Designing a minibinder for a methionine-rich surface of YaaK

How can a small helical protein settle on a surface made largely of oily, flexible methionines mixed with polar glutamines? That is the problem posed by this mostly helical site on the nucleoid-associated protein YaaK. None of the binders described here has been made or assayed, so their structures and binding outcomes are all computed predictions.

Target sequence: MRGGMGNMQKMMKQMQKMQKDMAKAQEELAEKVVEGTAGGGMVTVKANGQKEILDVIIKEEVVDPEDIDMLQDLVLAATNEALKKVDEITNETMGQFTKGMNMPGLF

Starting binder, 65 residues: SEEEMAREAERLLRELIQRLHRFKKAGLPPEAIEEILEEIIRLAAEEGGYDPEDVRRRTERVLAQ

Here is the predicted structure of the unmutated complex.
């Protein structure tokens, strides 16, 4: 179970650094914002790298009480595009960090 | 004491596993999750004396939630 007192202290120090580096990477993802659009820009949805929807922007021209289905379709399309872009930035950002984990001090 | 250090090491391991779960929920690809998991296992087994298969099994159980 244990490699001795000195090894346990080394493990805990390395695990604390790893946890700190992972937390910082998660915070950096939260700061990255992407946009999905639909209807030629009539609807824009903003999301961040933690998959948090930050804003939904709808132009007045698309708000028609007699055609709610079109508005709903545009919101769905813009949201799905935003979430696809979130996956892309998450893969790029965290892929760089995971490739650097075999090198001490990189995250 | 050795017992106190073991409790602290276990707490840190659990926190790393929970953080990895949050990374998976944030959409990290499976190969990136596996690379991080392998490093957690390496630290726990090589430095902390943990059974690497036990750490993997515990982590995979959390990641399945």

Each round alters the template, meaning the best design so far. Residues belong to the binder unless identified as the target's or YaaK's.

1. Is predicted binding impaired by Ala26Tyr? Not at all; it is enhanced. Ala26, on the first helix, only grazes target Gly49, Lys51 and Thr90, whereas tyrosine lies against target Gln26 and Gln50 and hydrogen-bonds to the former. A large ring with a polar tip probably suits this underfilled, glutamine-lined spot. Although Glu2 loses touch with target Met5, Tyr26 enters the template.

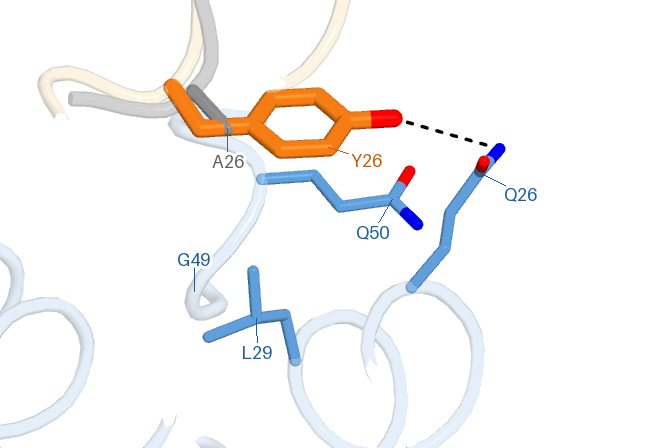
Ala26Tyr is shown with the old side chain gray, the new one orange, and target Gln26, Leu29, Gly49 and Gln50 blue. In every panel, a dashed line is a polar contact in that particular model; the text counts only contacts that most of the models share.

2. Would Leu16Met with Glu47Tyr strengthen the binder's grip? No, predicted binding stays roughly where it was. Methionine keeps leucine's contacts with target Met15, Met18 and Gln19 and adds target Met22. On the second helix, Tyr47 reaches target Gln14 but gives up glutamate's salt bridge to target Lys10. Gains and losses may cancel, and neither change is adopted in this round.

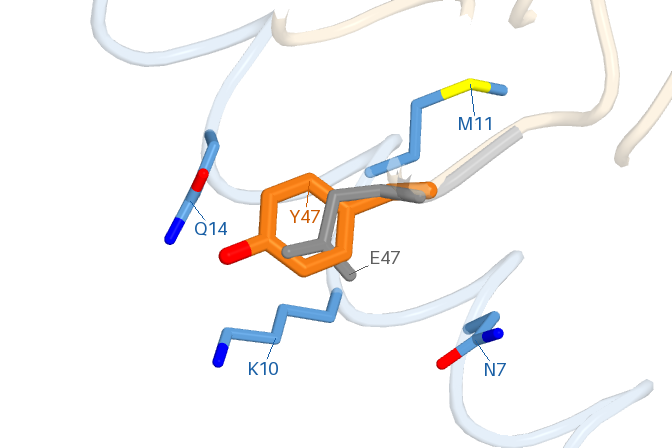
Glu47Tyr is shown with target Asn7, Lys10, Met11 and Gln14.

3. Where does Leu16Met with Leu28Ile belong: stronger binder, weaker binder or no change? Stronger binder, by prediction. Met16, on the first helix, again reaches target Met22, perhaps because its flexible chain adapts to the target's methionines. In the loop, Ile28 retains leucine's contact with target Met94, though in this model not with target Thr90. Neither change is tried alone, so the credit cannot be divided. Both join the template.

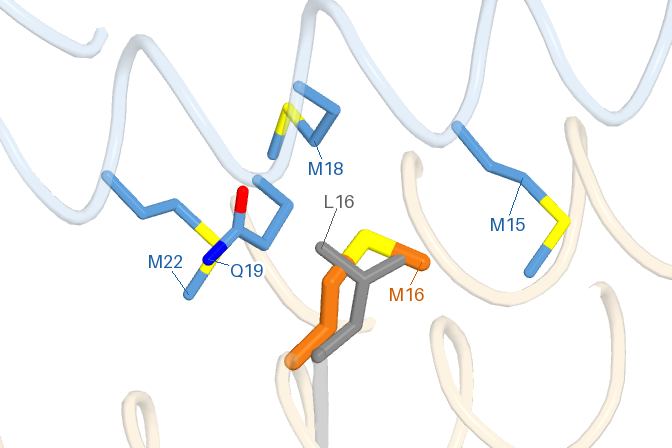
Leu16Met is shown with target Met15, Met18, Gln19 and Met22.

4. Does Phe23Trp impair binding? No, modelled binding is preserved. Phe23, on the first helix, already rests against target Met22, Gln26 and Met94. The larger ring adds target Ala25 and Phe97 and a hydrogen bond to target Gln26, but Tyr26 loses its own bond to that glutamine and Ile36 parts from target Met22. This looks like an even trade, and Phe23 stays.

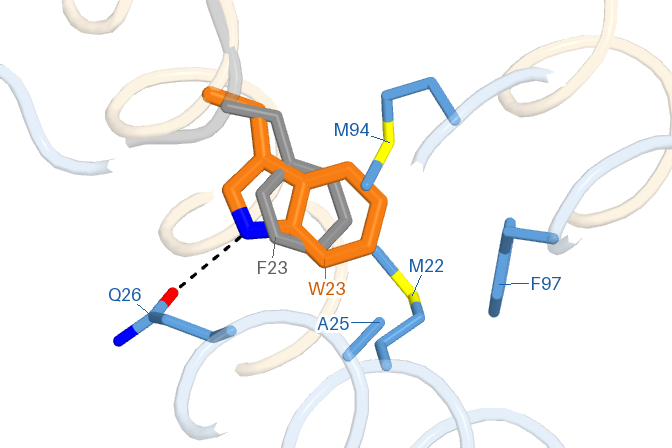
Phe23Trp appears with target Met22, Ala25, Gln26, Met94 and Phe97.

5. Would Arg19Ile tighten the hold on YaaK? No, it weakens the predicted grip. From the first helix, arginine lies along target Met22 and Ala23 and hydrogen-bonds to target Gln26. Isoleucine cannot form that bond, and the binder sits differently, with Ile19 against target Met15, Gln16 and Gln19. Arginine's polar tip may help align the helices, and the template keeps it.

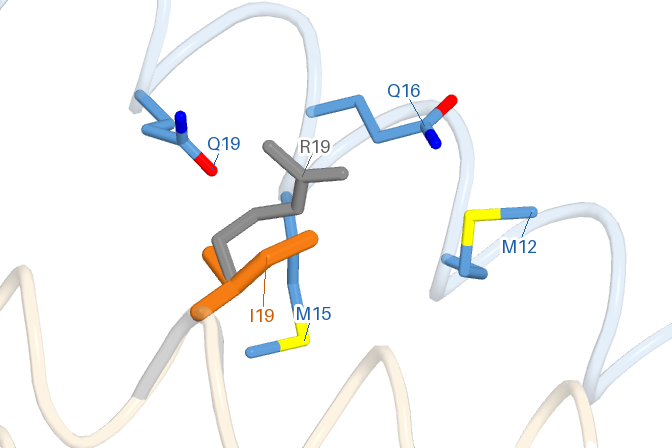
Arg19Ile appears with target Met12, Met15, Gln16 and Gln19, the old binder laid onto the new pose.

6. Does Leu12Gln make a stronger binder, a weaker one or no difference? A weaker one, as computed. Leu12, on the first helix, nestles among target Met12, Met15 and Gln16. In a shifted complex, glutamine touches target Gln9 and Met12 and hydrogen-bonds to the former's backbone. That bond apparently cannot replace leucine's nonpolar packing, so Leu12 remains.

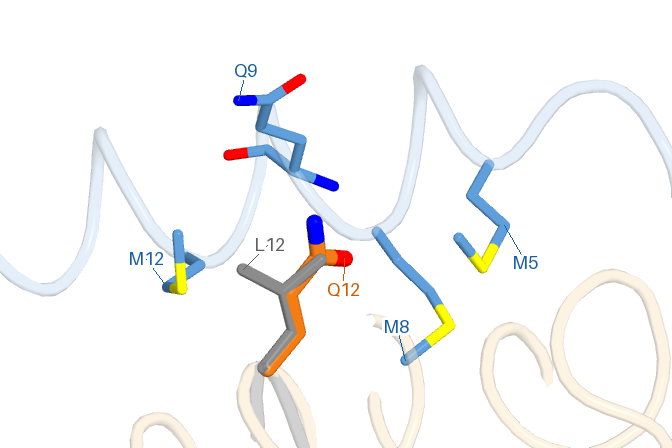
Leu12Gln appears with target Met5, Met8, Gln9 and Met12, the old binder overlaid on the new pose.

7. Is predicted binding impaired by Leu12Lys? Yes, it is. The binder again moves, and position 12 leaves target Met15 and Gln16 to lie against target Met8, Gln9 and Met12, with a hydrogen bond to that Gln9. Since a neutral polar side chain and a charged one both do worse, this patch probably prefers a hydrophobic partner. Leucine is retained.

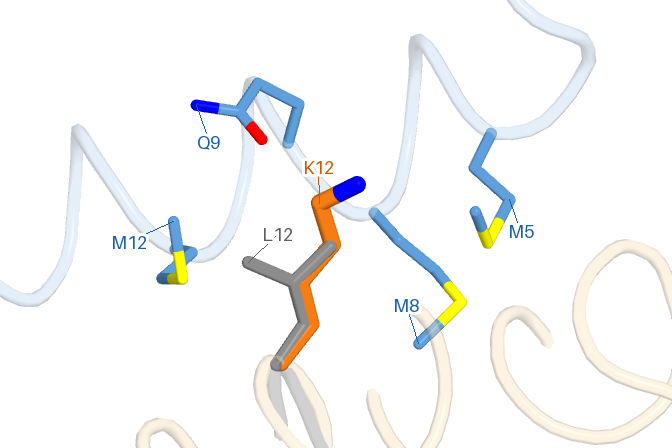
Leu12Lys appears with target Met5, Met8, Gln9 and Met12, the old binder superimposed on the new pose.

8. Would Asp54Glu strengthen the grip? Yes, it strengthens predicted binding. Position 54 lies on the third helix, where neither acid makes lasting contact with YaaK, so the contacts do not explain the gain. Glutamate generally favors helices more than aspartate does, making a steadier fold one possible reason. Glu54 is carried forward.

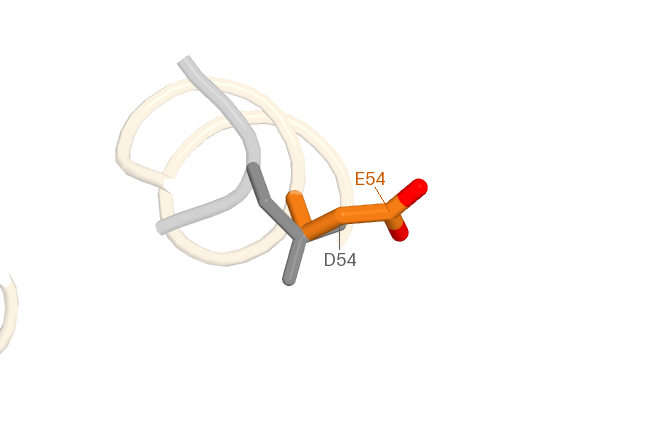
Asp54Glu is shown with no target residue close enough to draw.

9. Which bin takes Met5His with Arg19Ile: stronger, weaker or unchanged? Far weaker, by prediction. The binder's Met5, early in the first helix, touches target Met5, Met8 and Gln9, but histidine keeps only target Met5. In the rearranged complex, Ile19 meets target Met15, Gln16 and Gln19, and arginine's bond to target Gln26 is gone. Arg19Ile was already harmful in round 5, but this pair cannot establish histidine's share. Both are discarded.

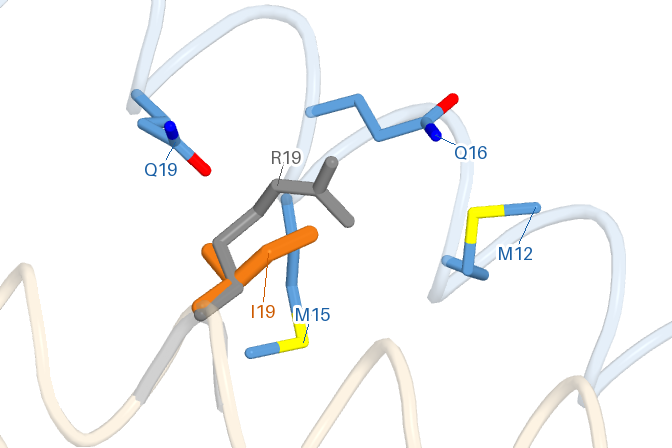
Arg19Ile is drawn with target Met12, Met15, Gln16 and Gln19, the old binder laid onto the new pose.

10. Does binding suffer with Glu47Trp? No, it is expected to hold steady. Glutamate touches target Lys10 and Met11 and pairs with the lysine's charge. Tryptophan instead spreads across target Met8, Met11, Met12 and Met15, while Met16 loses target Met15. The added nonpolar contact may only offset what is lost, and Glu47 stays.

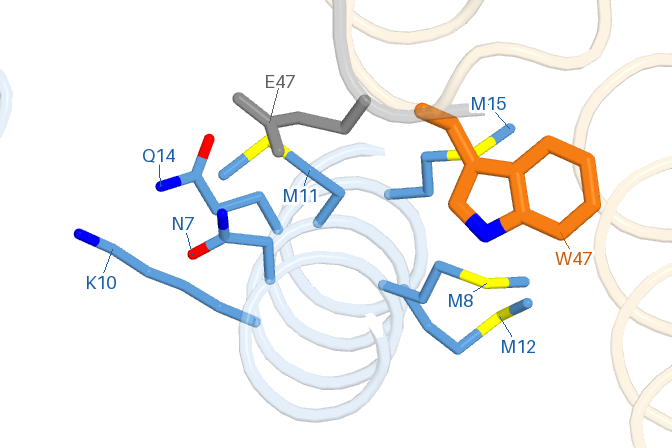
Glu47Trp is drawn with target Asn7, Met8, Lys10, Met11, Met12, Gln14 and Met15.

11. Would Leu37Met give a firmer hold? No, computed binding is about the same. Neither side chain at this second-helix position consistently meets YaaK. Elsewhere, Glu47 exchanges its salt bridge for contact with target Gln14 and a hydrogen bond to the backbone of target Met15, with no evident benefit. The template is unchanged.

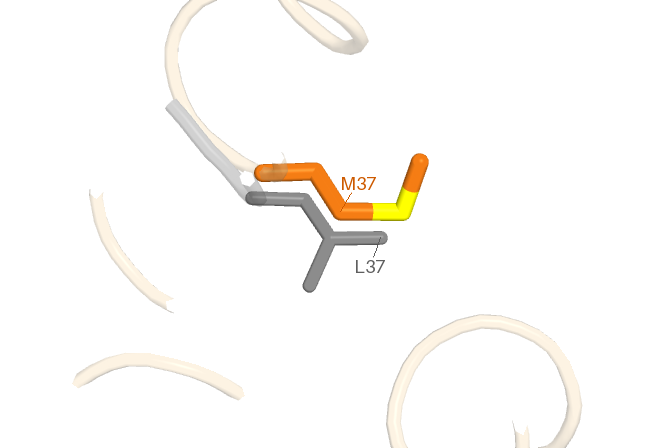
Leu37Met is shown with no target residue near enough to include.

12. Is the Glu46Thr binder stronger, weaker or much the same? Much the same, in the prediction. Position 46, on the second helix, has no stable target partner before or after, which probably explains the tolerance. Neighboring Glu47 gains target Gln14 and loses its salt bridge to target Lys10. Glu46 is kept.

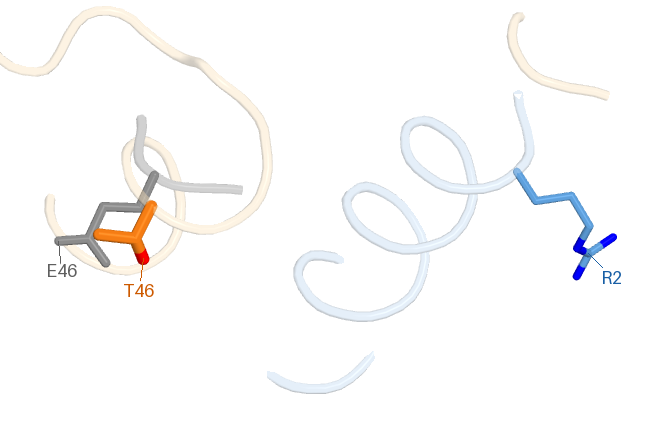
Glu46Thr is drawn with target Arg2.

13. Is modelled binding impaired by Arg22Tyr? Yes, severely. Arg22, on the first helix, merely brushes target Gln26, while tyrosine presses against target Gln19 and Met22 with the binder repositioned. The ring may draw the binder into a poorer arrangement, so added local contact need not help the whole interface. Arg22 remains.

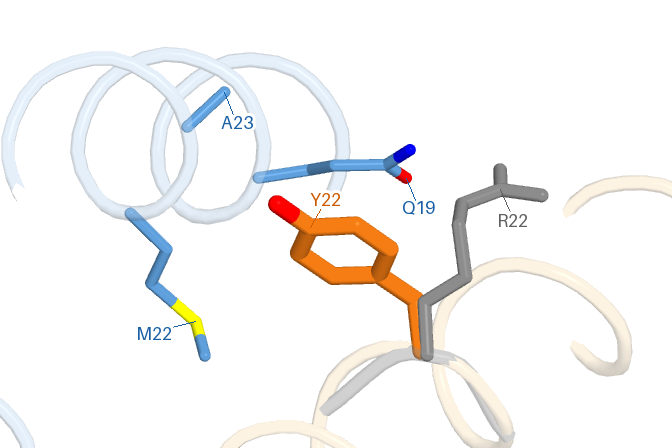
Arg22Tyr appears with target Gln19, Met22 and Ala23, the old binder overlaid on the new pose.

14. Would Ile28Met improve the grip? No, the predicted grip is much weaker. In the current template, Ile28 rests on target Thr90 and Met94. Methionine meets target Met22 instead, and the binder docks differently. Leucine and isoleucine both reach target Met94, suggesting that a branched, less flexible side chain seats this loop better. Ile28 stays.

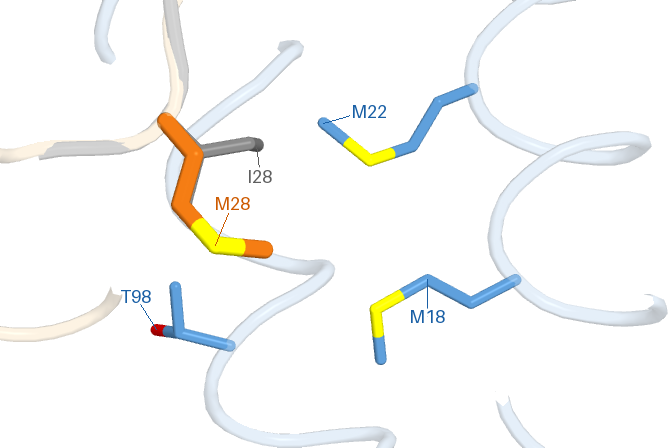
Ile28Met appears with target Met18, Met22 and Thr98, the old binder superimposed on the new pose.

15. How should Pro29Arg be sorted: stronger, weaker or no change? No appreciable change is predicted. The loop proline scarcely reaches target Asn91, while arginine lies against it. Meanwhile, Glu47 trades target Lys10 for target Gln14. The new contact seems to bring little net benefit, and the template keeps proline.

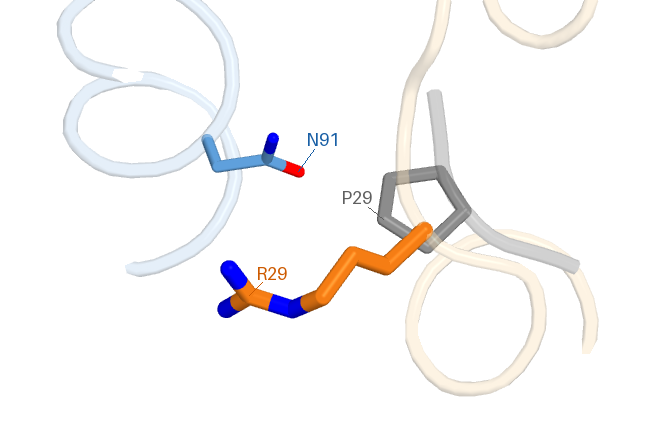
Pro29Arg is drawn with target Asn91.

16. Does Arg19Leu harm predicted binding? Yes, greatly. Arginine's contacts with target Met22, Ala23 and Gln26 disappear, and the displaced binder puts leucine against target Met15, Gln16 and Gln19, just as with isoleucine. Both results suggest that this position needs reach and a hydrogen-bond donor, which these shorter hydrocarbons lack. Arg19 is retained.

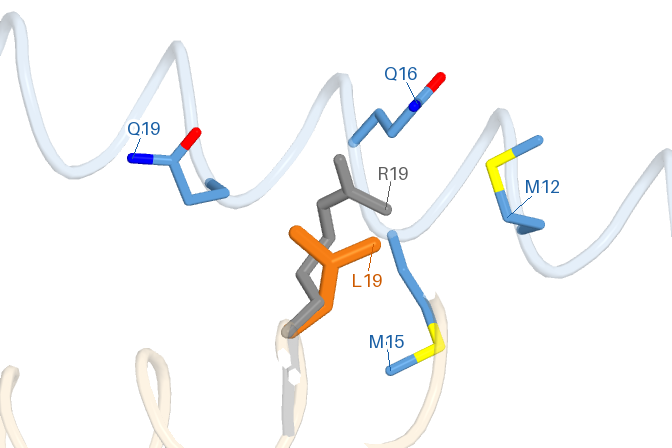
Arg19Leu appears with target Met12, Met15, Gln16 and Gln19, the old binder laid onto the new pose.

17. Would Tyr26Ala strengthen the hold? No, computed binding falls sharply. Tyrosine here touches target Gln26, Leu29 and Gln50 and hydrogen-bonds to that Gln26, whereas alanine only skims target Gly49, Gln50 and Lys51. Arg19 also loses its packing against target Gln26. The reversal supports the inference from round 1 that this space needs filling, and Tyr26 stays.

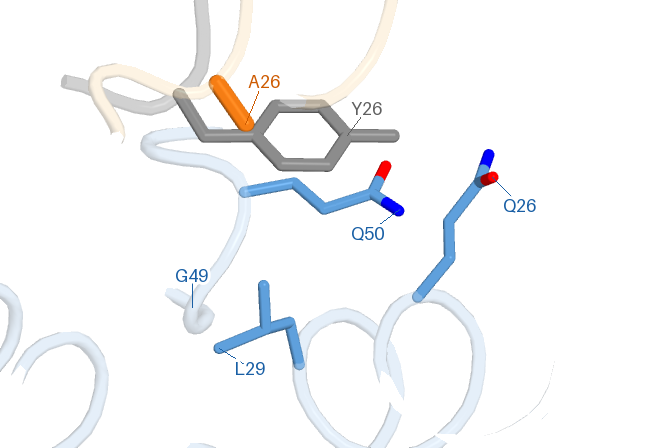
Tyr26Ala is drawn with target Gln26, Leu29, Gly49 and Gln50.

18. Where does Met5His alone fall: stronger, weaker or unchanged? Far weaker, as modelled. Histidine keeps target Met5 but loses target Met8 and Gln9, and the binder shifts. Its rigid, polar ring probably fits these methionines less well than a pliable nonpolar chain. This part of round 9 is therefore damaging by itself, and it is not adopted.

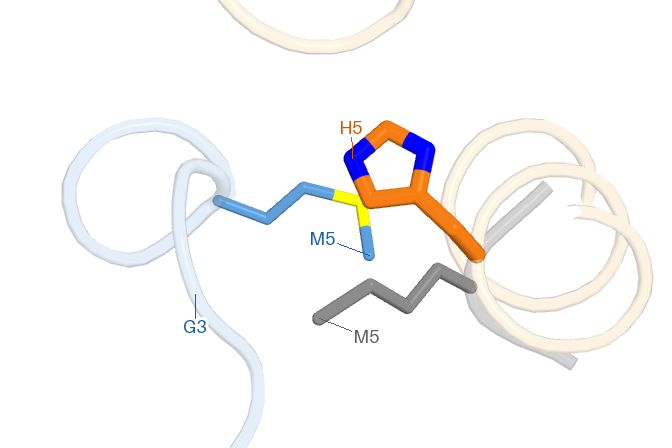
Met5His appears with target Gly3 and Met5, the old binder overlaid on the new pose.

The best design carries Leu16Met, Ala26Tyr, Leu28Ile and Asp54Glu. It is predicted to bind far better than the starting binder, and its interface is modelled with confidence.

Final sequence: SEEEMAREAERLLREMIQRLHRFKKYGIPPEAIEEILEEIIRLAAEEGGYDPEEVRRRTERVLAQ

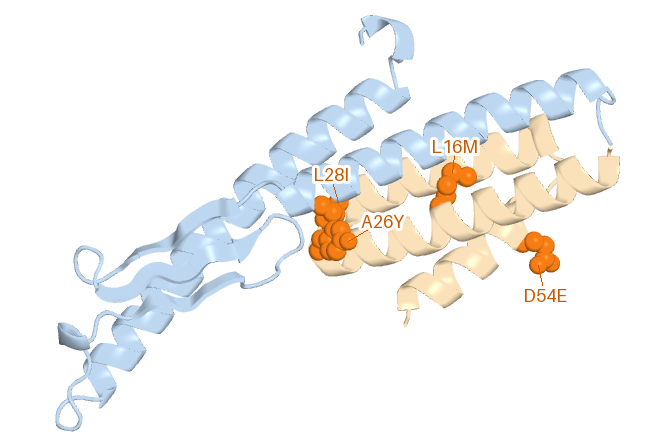
The whole final complex shows the target in pale blue and the binder in pale orange, with side chains that differ from the start as orange spheres.

The predictions favor a nonpolar stripe along the binder's first helix, where Met5, Leu12, Met16 and Phe23 meet YaaK's methionines, supported by Ile36, Ile40 and Leu43 on the second helix. Beside that stripe they favor long side chains that both pack and hydrogen-bond, with Arg19 and Tyr26 converging on target Gln26. They also favor a branched hydrophobic residue at position 28, against target Met94, and, for reasons the contacts leave open, glutamate at position 54.

Larger rings at positions 23 and 47 bring no predicted gain, nor do the changes tried at 29, 37 and 46, and the salt bridge to target Lys10 appears replaceable. The changes to avoid, on these predictions, are histidine at 5, polar or charged residues at 12, branched hydrocarbons at 19, tyrosine at 22, alanine at 26 and methionine at 28.